Edits to a minibinder against TsaE

The starting design, a 63-residue minibinder, was modelled with one strand paired to a strand of its target and a helix lying alongside. The target was the tRNA threonylcarbamoyladenosine biosynthesis protein TsaE from Bacteroidota. All structures and effects reported here came from computer prediction, not from measurement.

Target sequence: MQQQWLVENAEAIDHIAVELLAAANHNKKFAITGVMGAGKTTLIAAICRALKISDQVSSPTFAIVQEYGTEPPVFHFDLYRVKNTQELEDLGFEDYLESPSYIFIEWPEIIMEHLQQQGFKKINIQITAKNKRIINLER

Starting design: QEFIMTEEAQEVIIDVVDNKSEEEASETYTKGDTTYYVFKENGYIVVFAKRNGAIKIPVAEEQ

Predicted complex (target, then binder):
């Protein structure tokens, strides 16, 4: 099932995060797409708040991966600067995928086909011509 | 049966999002804690289901 939400205001993002987690039906692995500035990290932060994680959430663009919370942790990847899959292999990326933890991957395009084979659900954030944001959860 | 989103349906949703106010809905009703705004455009029915500050958008073809 595909689901969509309109972001009406800043407060709405937290309510959407709760509904998105429910709609994901126990899936914990997400690939997040959207142009720069679409709100990918903002949405991940809202989802982390819904998961009761108090850590500050920011994009790990330079570090590639960041860990939040404990038992289990949440893993947040940003693949924007990743040039090839060897960089991910060197980080032990496949070991992260085997984890029962929540995983959020920004800029997943370089490995999207692999992620879909691994059961990742795609979240897309769309910006409309009038600067409205629509969040899509795909199967 | 799952409803599958097409490019055409998405274009209609975006047009409603950008260009229609809640006052322009052809139908508005409340069920429980959710208020539904119904728009009809280009053979589609677009629904804004507003609850707790979030708007969910289901869509189906109008026939």
């Amino acid at each position: 099932m595909q689901q969509q939400w309109l972001v009406e205001n800043a407060e709405a993002i937290d309510h959407i995060a709760v509904e998105l987690l429910a709609a994901a039906n126990h899936n914990k692995k997400f690939a997040i797409t959207g142009v720069m500035g679409a709100g990918k990290t903002t949405l991940i932060a809202a989802i982390c708040r819904a998961l009761k994680i108090s850590d500050q959430v920011s994009s790990p663009t330079f570090a590639i991966v960041q860990e939040y919370g404990t038992e289990p942790p949440v893993f947040h990847f940003d693949l924007y600067r990743v040039k090839n899959t060897q960089e991910l292999e060197d980080l032990g990326f496949e070991d992260y995928l085997e984890s029962p933890s929540y995983i959020f991957i920004e800029w997943p395009e370089i490995i999207m086909e692999h992620l879909q084979q691994q059961g990742f659900k795609k979240i897309n954030i769309q910006i409309t011509a009038k600067n409205k944001r629509i969040i899509n959860l795909e199967r | 049966q799952e409803f599958i989103m097409t490019e055409e349906a998405q274009e209609v949703i975006i047009d409603v999002v950008d260009n229609k106010s809640e006052e322009e809905a052809s139908e508005t009703y409340t069920k429980g804690d959710t208020t539904y705004y119904v728009f009809k455009e280009n053979g589609y029915i677009v629904v804004f289901a507003k609850r707790n500050g979030a708007i969910k958008i289901p869509v189906a073809e109008e026939q």

In the binder's fourth strand, Ile55 and Ile57 made backbone hydrogen bonds with target Leu6 and Gln4, respectively. Along the binder's helix, Gln10, Ile14, Val17, Asp18 and Asn19 met a target surface that included Gln126, Thr128, Lys130 and Ile134. Lys50 and Arg51, in the third strand, formed salt bridges with target Glu8 and Glu19, respectively. Each round was built on and compared with the best design to that point, called the reference. Residues belong to the binder unless assigned to the target.

Round 1. The Ile13Ala, Asp18Ala, Phe48Asn and Ile55Leu variant was predicted to be a far weaker binder than the reference, and was dropped. It could not be placed reliably on the target. Asp18 had hydrogen-bonded to target Thr128 and the Ala129 backbone, which an alanine side chain cannot do. Phe48 and Ile55 had both rested against target Leu6, while Ile13 had only grazed the target. No single edit could be blamed.

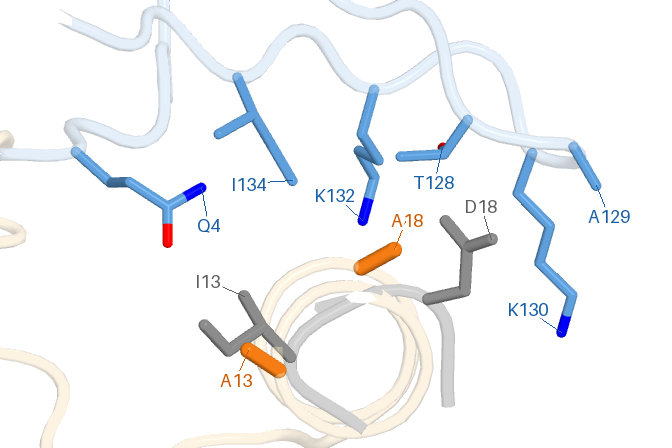
Asp18Ala and Ile13Ala overlaid on the reference pose near target Gln4, Thr128, Lys130 and Ile134, with old side chains gray, new ones orange and target residues blue. Only one of the repeated predictions is pictured each time, with dashes for its possible hydrogen bonds; the description keeps to bonds found in a majority of the models.

Round 2. After Glu2Gln, Phe48Tyr, Ala54Leu and Ile55Pro, predicted binding was much worse than that of the reference. No dependable pose emerged. Proline lacks a backbone amide hydrogen and could have disrupted the pairing of position 55 with target Leu6. Leucine might also have crowded target His15, where Ala54 had sat, but neither idea was tested alone.

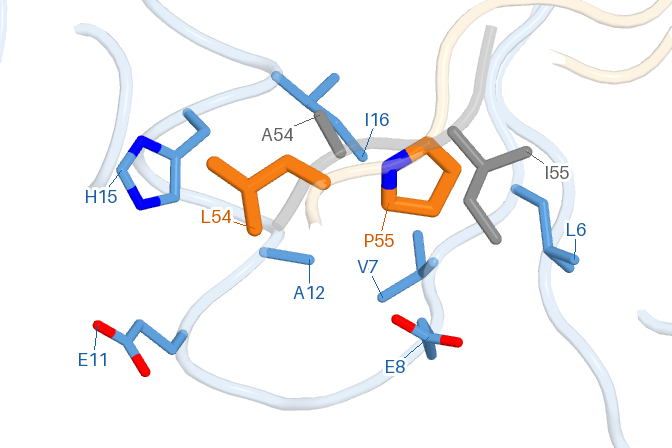
Ile55Pro and Ala54Leu overlaid on the reference pose near target Leu6, Glu8, His15 and Ile16.

Round 3. The binder bearing Ile55Thr outperformed the reference by a wide margin in predicted binding, and replaced it. Threonine kept the backbone bond to target Leu6 and the packing against Leu6 and Glu8, and added a hydrogen bond to Glu8. Ala54 gained contact with target Ile16 and Glu19, and Ile57 with target Trp5. Threonine probably suited this site because it retains the strand-favoring branched shape of isoleucine while offering a hydroxyl to the nearby carboxylate.

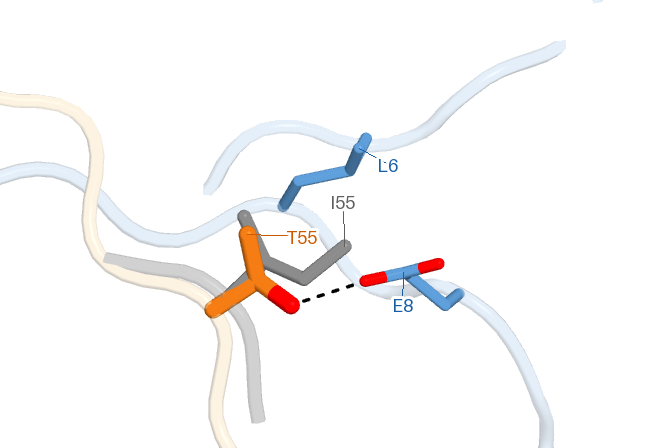
Ile55Thr beside target Leu6 and Glu8.

Round 4. The Glu2Ile, Asn19Arg, Lys50Arg and Asn52Gln form was predicted to grip the target far less tightly, and was set aside. Its placement was uncertain. Asn19 had hydrogen-bonded to target Lys130, so arginine there may have introduced charge repulsion. Lys50 had paired with target Glu8, and Asn52 had made a backbone hydrogen bond with target His15, but the effects of the four edits could not be separated.

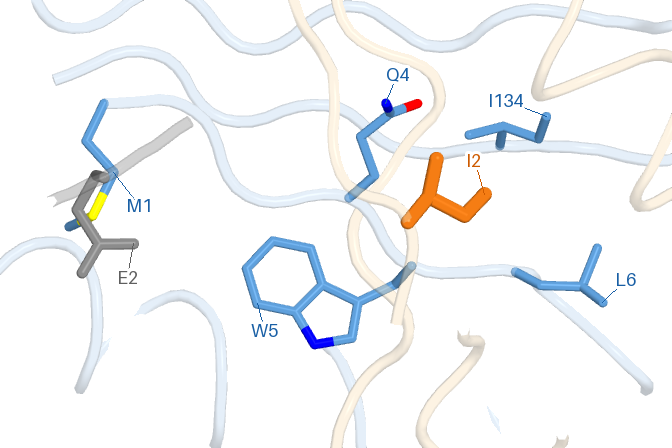
Glu2Ile overlaid on the reference pose near target Met1, Gln4, Trp5 and Leu6.

Round 5. With Gln1Asn, Phe3Leu, Ile14Val and Glu41Gln in place, the reference was outperformed in predicted binding, and all four edits were carried forward. In the helix, Val14 still lay against target Thr128 but lacked the contact Ile14 had made with target Gln126. Position 3 brushed target Gln2 both before and after, and positions 1 and 41 made no lasting contact. The contacts did not explain the gain.

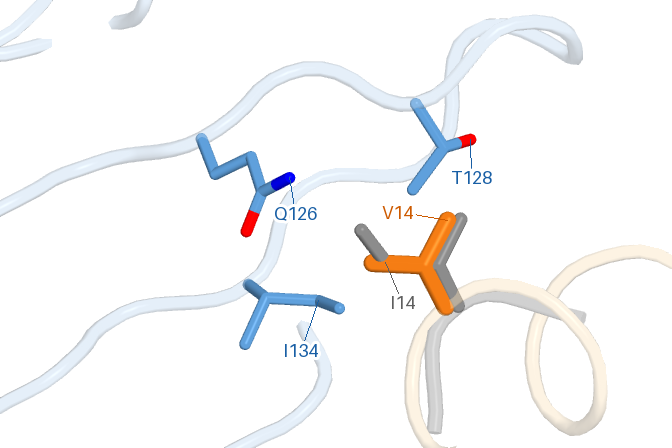
Ile14Val beside target Gln126, Thr128 and Ile134.

Round 6. Introducing Ile4Pro brought a large decline in predicted binding, and the edit was rejected. Neither residue at this loop position touched the target steadily, yet Ile57 lost its packing against target Trp5 and Leu6. The effect was presumably indirect, perhaps a response of this particular design to a more restricted backbone.

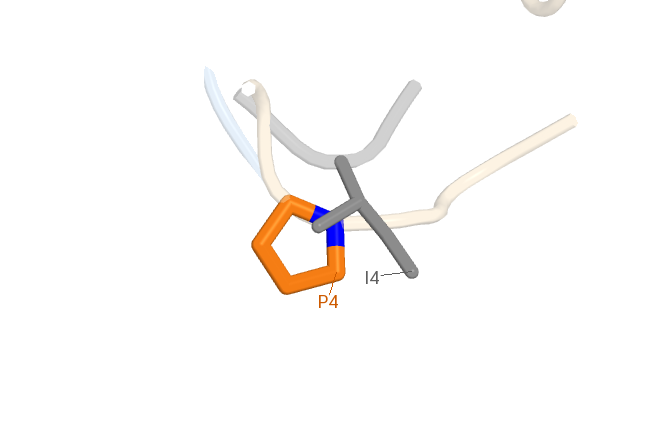
Ile4Pro, with no target residue close enough to be drawn.

Round 7. The Glu2Arg variant was a weaker predicted binder than the reference and was not kept. Glu2, in the N-terminal loop, had rested on target Met1, whereas arginine found no stable partner. Ala54 also lost contact with target Ile16 and Glu19, and Ile57 with target Trp5, suggesting that the charge reversal had altered the seating of the fourth strand.

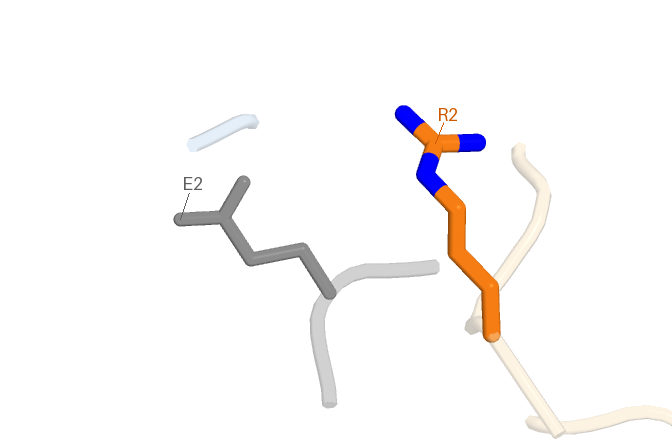
Glu2Arg, with the earlier binder overlaid on the new pose and no target residue close enough to be drawn.

Round 8. Predicted binding after Lys50Phe was worse than that of the reference, so lysine stayed. The salt bridge to target Glu8 disappeared, and the aromatic ring made no steady contact in its place. Thr55 also stopped packing against Glu8, and Ile57 against target Trp5. Lysine may therefore have both complemented the charge of Glu8 and held it near Thr55.

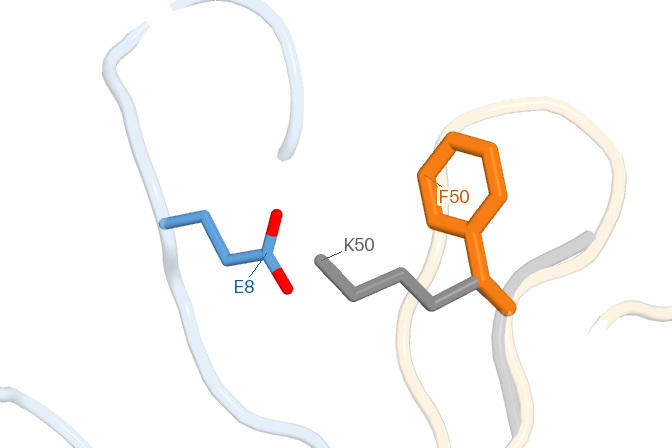
Lys50Phe beside target Glu8.

Round 9. The binder bearing Gln10Asn, Glu22His, Lys50Ala and Ile57Val was predicted to underperform the reference badly, and was discarded. No reliable complex was obtained. The edits shortened Gln10, which had hydrogen-bonded to target Gln4 and Gln126, and Ile57, which had lain across target Gln4, Trp5 and Leu6. They also removed the charge partner of target Glu8. Any relief from replacing Glu22, an acid close to Glu8, was apparently outweighed.

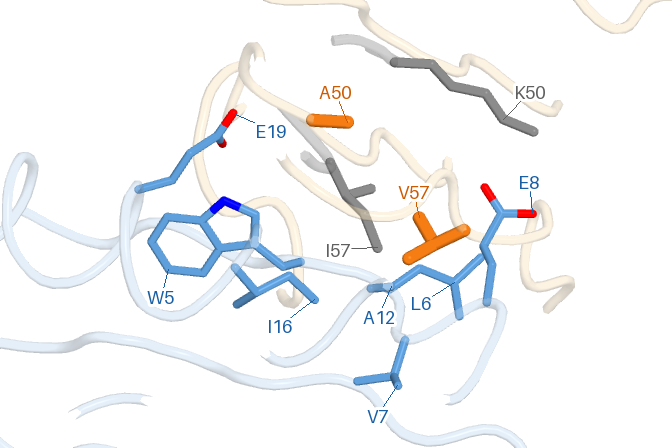
Ile57Val and Lys50Ala overlaid on the reference pose near target Trp5, Leu6 and Glu8.

Round 10. The Glu2Lys, Ile13Val, Asp18Val and Ile57Val form held the target much less tightly in the prediction, and the reference stood. The variant lacked a trustworthy pose. Asp18 had hydrogen-bonded to target Thr128 and the backbone of Ala129 and Lys130, bonds that a valine side chain cannot supply. Trimming Ile13 and Ile57 and reversing the charge at position 2 could also have contributed.

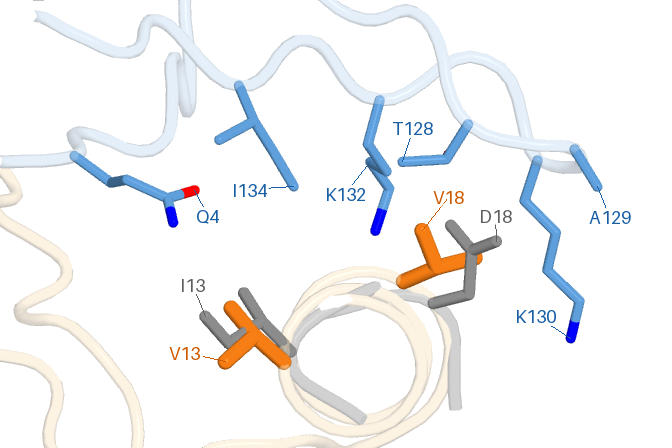
Asp18Val and Ile13Val overlaid on the reference pose near target Gln4, Thr128, Lys130 and Ile134.

Round 11. With Asp18Val alone, the reference remained by far the better predicted binder. This single edit was enough to leave the binder without a convincing pose. The carboxylate of Asp18 probably anchored the helix to the target loop at Ala129 and Lys130, a role that a hydrophobic side chain of similar size could not fill.

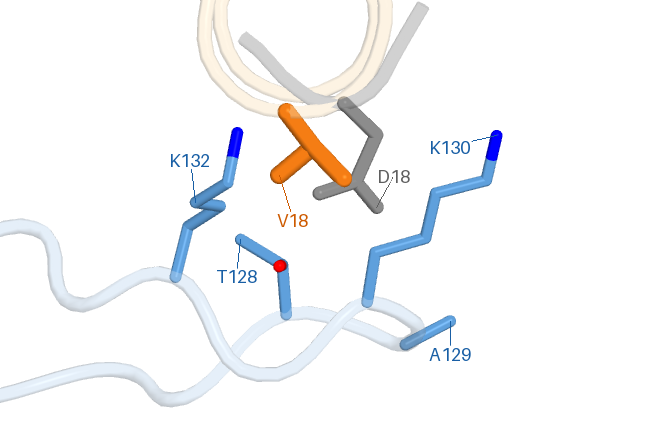
Asp18Val overlaid on the reference pose near target Thr128, Ala129, Lys130 and Lys132.

Round 12. Introducing Val14Ala, Glu22Met, Lys50Ala and Arg51Thr produced a steep drop in predicted binding, and none was kept. Ala14 still touched target Thr128, and position 51 only skimmed target Glu19 before and after. Met22 removed an acid from beside target Glu8, but Ala50 gave up the salt bridge to it. Thr55 lost its packing on Glu8, as in round 8, and Ala54 lost target Ile16. The missing lysine plausibly explained part of the drop.

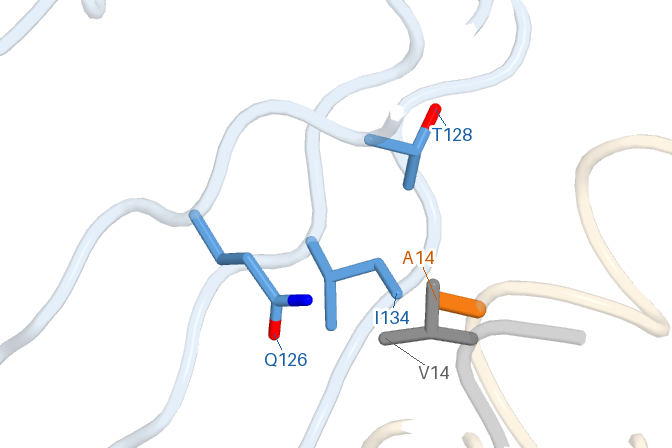
Val14Ala beside target Gln126, Thr128 and Ile134.

Round 13. The Leu3Asp, Val14Lys, Val17Asp and Ala54Arg variant was predicted to be a much weaker binder, and was dropped. Its position on the target was unresolved. All four edits put charges on nonpolar positions. Val17 had nestled against target Leu6, Lys132 and Ile134, a largely hydrophobic site where a carboxylate would be costly to bury. Arginine may also have been too large for the space Ala54 had occupied against the target helix.

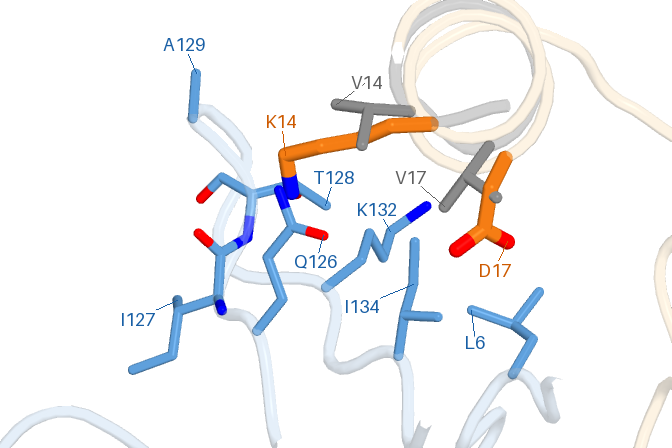
Val17Asp and Val14Lys overlaid on the reference pose near target Leu6, Thr128, Lys132 and Ile134.

Round 14. Binding after Phe48Leu was computed to be worse than that of the reference, and phenylalanine was retained. Phe48, in the third strand, had lightly touched target Leu6, and leucine made no steady contact. Val17 gained a backbone hydrogen bond with target Lys132, without offsetting the loss. The ring may have mattered partly by supporting the binder's own fold.

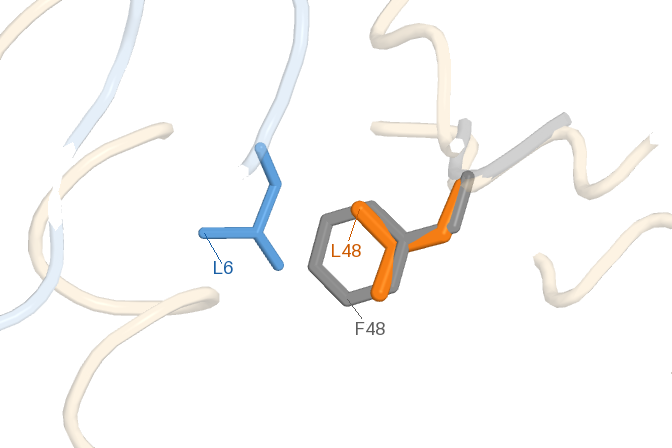
Phe48Leu beside target Leu6.

Round 15. The binder bearing Val47Thr, Lys56Glu, Pro58Leu and Ala60Glu outperformed the reference in predicted binding and took its place. Glu56 kept the hydrogen bond to target Gln3 and the contact with Trp5, although it lost packing on Gln3 and lay near the like-charged target Glu19. Positions 47, 58 and 60 had no steady target contact, but Ile57 now reached target Ile134. Removing the neighboring proline might have let the strand settle, though no edit was isolated.

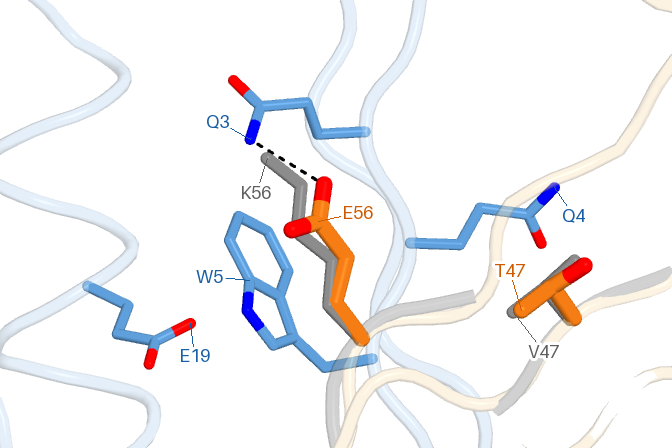
Lys56Glu and Val47Thr with target Gln3, Gln4, Trp5 and Glu19.

Round 16. The Asn19Asp, Arg51Lys, Asn52Glu and Glu56Asp form was predicted to grip the target less tightly, and was not adopted. Asp19 turned a hydrogen bond with target Lys130 into a salt bridge, and Asp56 hydrogen-bonded to target Trp5 instead of packing on it. However, Lys51 lost the salt bridge and packing that arginine had made with target Glu19, position 52 lost its backbone bond with target His15, and Ala54 lost target Ile16. These losses along the target helix seemed to outweigh the new bonds.

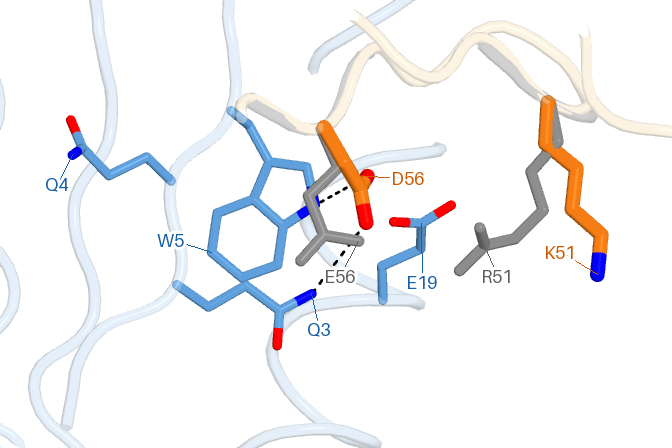
Glu56Asp and Arg51Lys with target Gln3, Gln4, Trp5 and Glu19.

Round 17. With Glu2Lys, Asp18Ser, Asn52Ala and Glu56Lys in place, the reference was much the better predicted binder and was retained. Ser18 only grazed target Thr128, Ala129 and Lys130, and Asn19 lost its bond to Lys130, although Val17 gained contact with Thr128. Ala52 preserved the backbone bond with target His15. Lys56 kept target Gln3 but not Trp5, and Thr55 no longer packed on target Glu8. Given round 11, loss of the aspartate was a likely contributor.

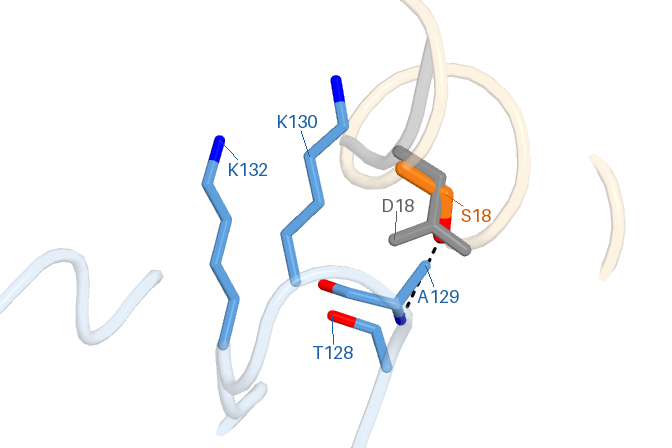
Asp18Ser beside target Thr128, Ala129, Lys130 and Lys132.

Round 18. Introducing Ile4Pro gave essentially no shift in predicted binding, and the reference was unchanged. Neither residue made steady contact with the target. The same edit had been very costly in round 6, so tolerance of proline appeared to depend on the round 15 edits, for reasons the contacts did not reveal.

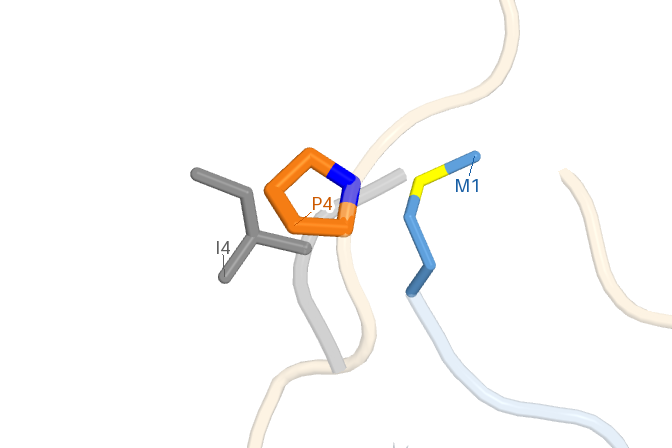
Ile4Pro near target Met1.

The best design overall was that of round 15, which also carried the edits of rounds 3 and 5. It was predicted to bind far better than the starting design, with a confidently modelled interface.

Final design: NELIMTEEAQEVIVDVVDNKSEEEASETYTKGDTTYYVFKQNGYIVTFAKRNGATEILVEEEQ

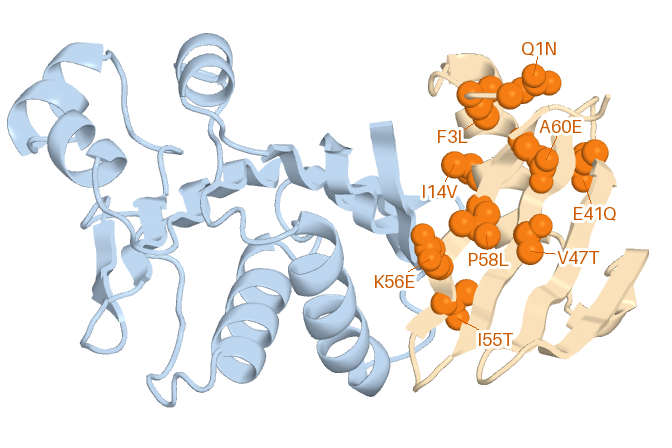
The whole final complex, with the target pale blue, the binder pale orange and side chains that differ from the start shown as orange spheres.

The predictions favored a binder that paired its backbone with target Gln4 and Leu6 through positions 57 and 55. Position 55 was best served by threonine, branched and able to donate a hydrogen bond to target Glu8, with Lys50 supplying the complementary charge. On the helix, they favored aspartate at position 18, bonded to target Thr128 and the adjoining loop. Phe48 was preferred to leucine, and Glu2 to arginine.

Other preferences rested on contacts and combined edits. These were hydrophobic side chains at positions 17 and 57 against target Leu6 and Ile134, a small Ala54 against the target helix, Arg51 facing target Glu19, and polar Gln10 near target Gln4 and Gln126. The predictions argued against removing the Asp18 carboxylate or the Lys50 charge and, less directly, against proline at position 55 or charged side chains at the nonpolar contact positions.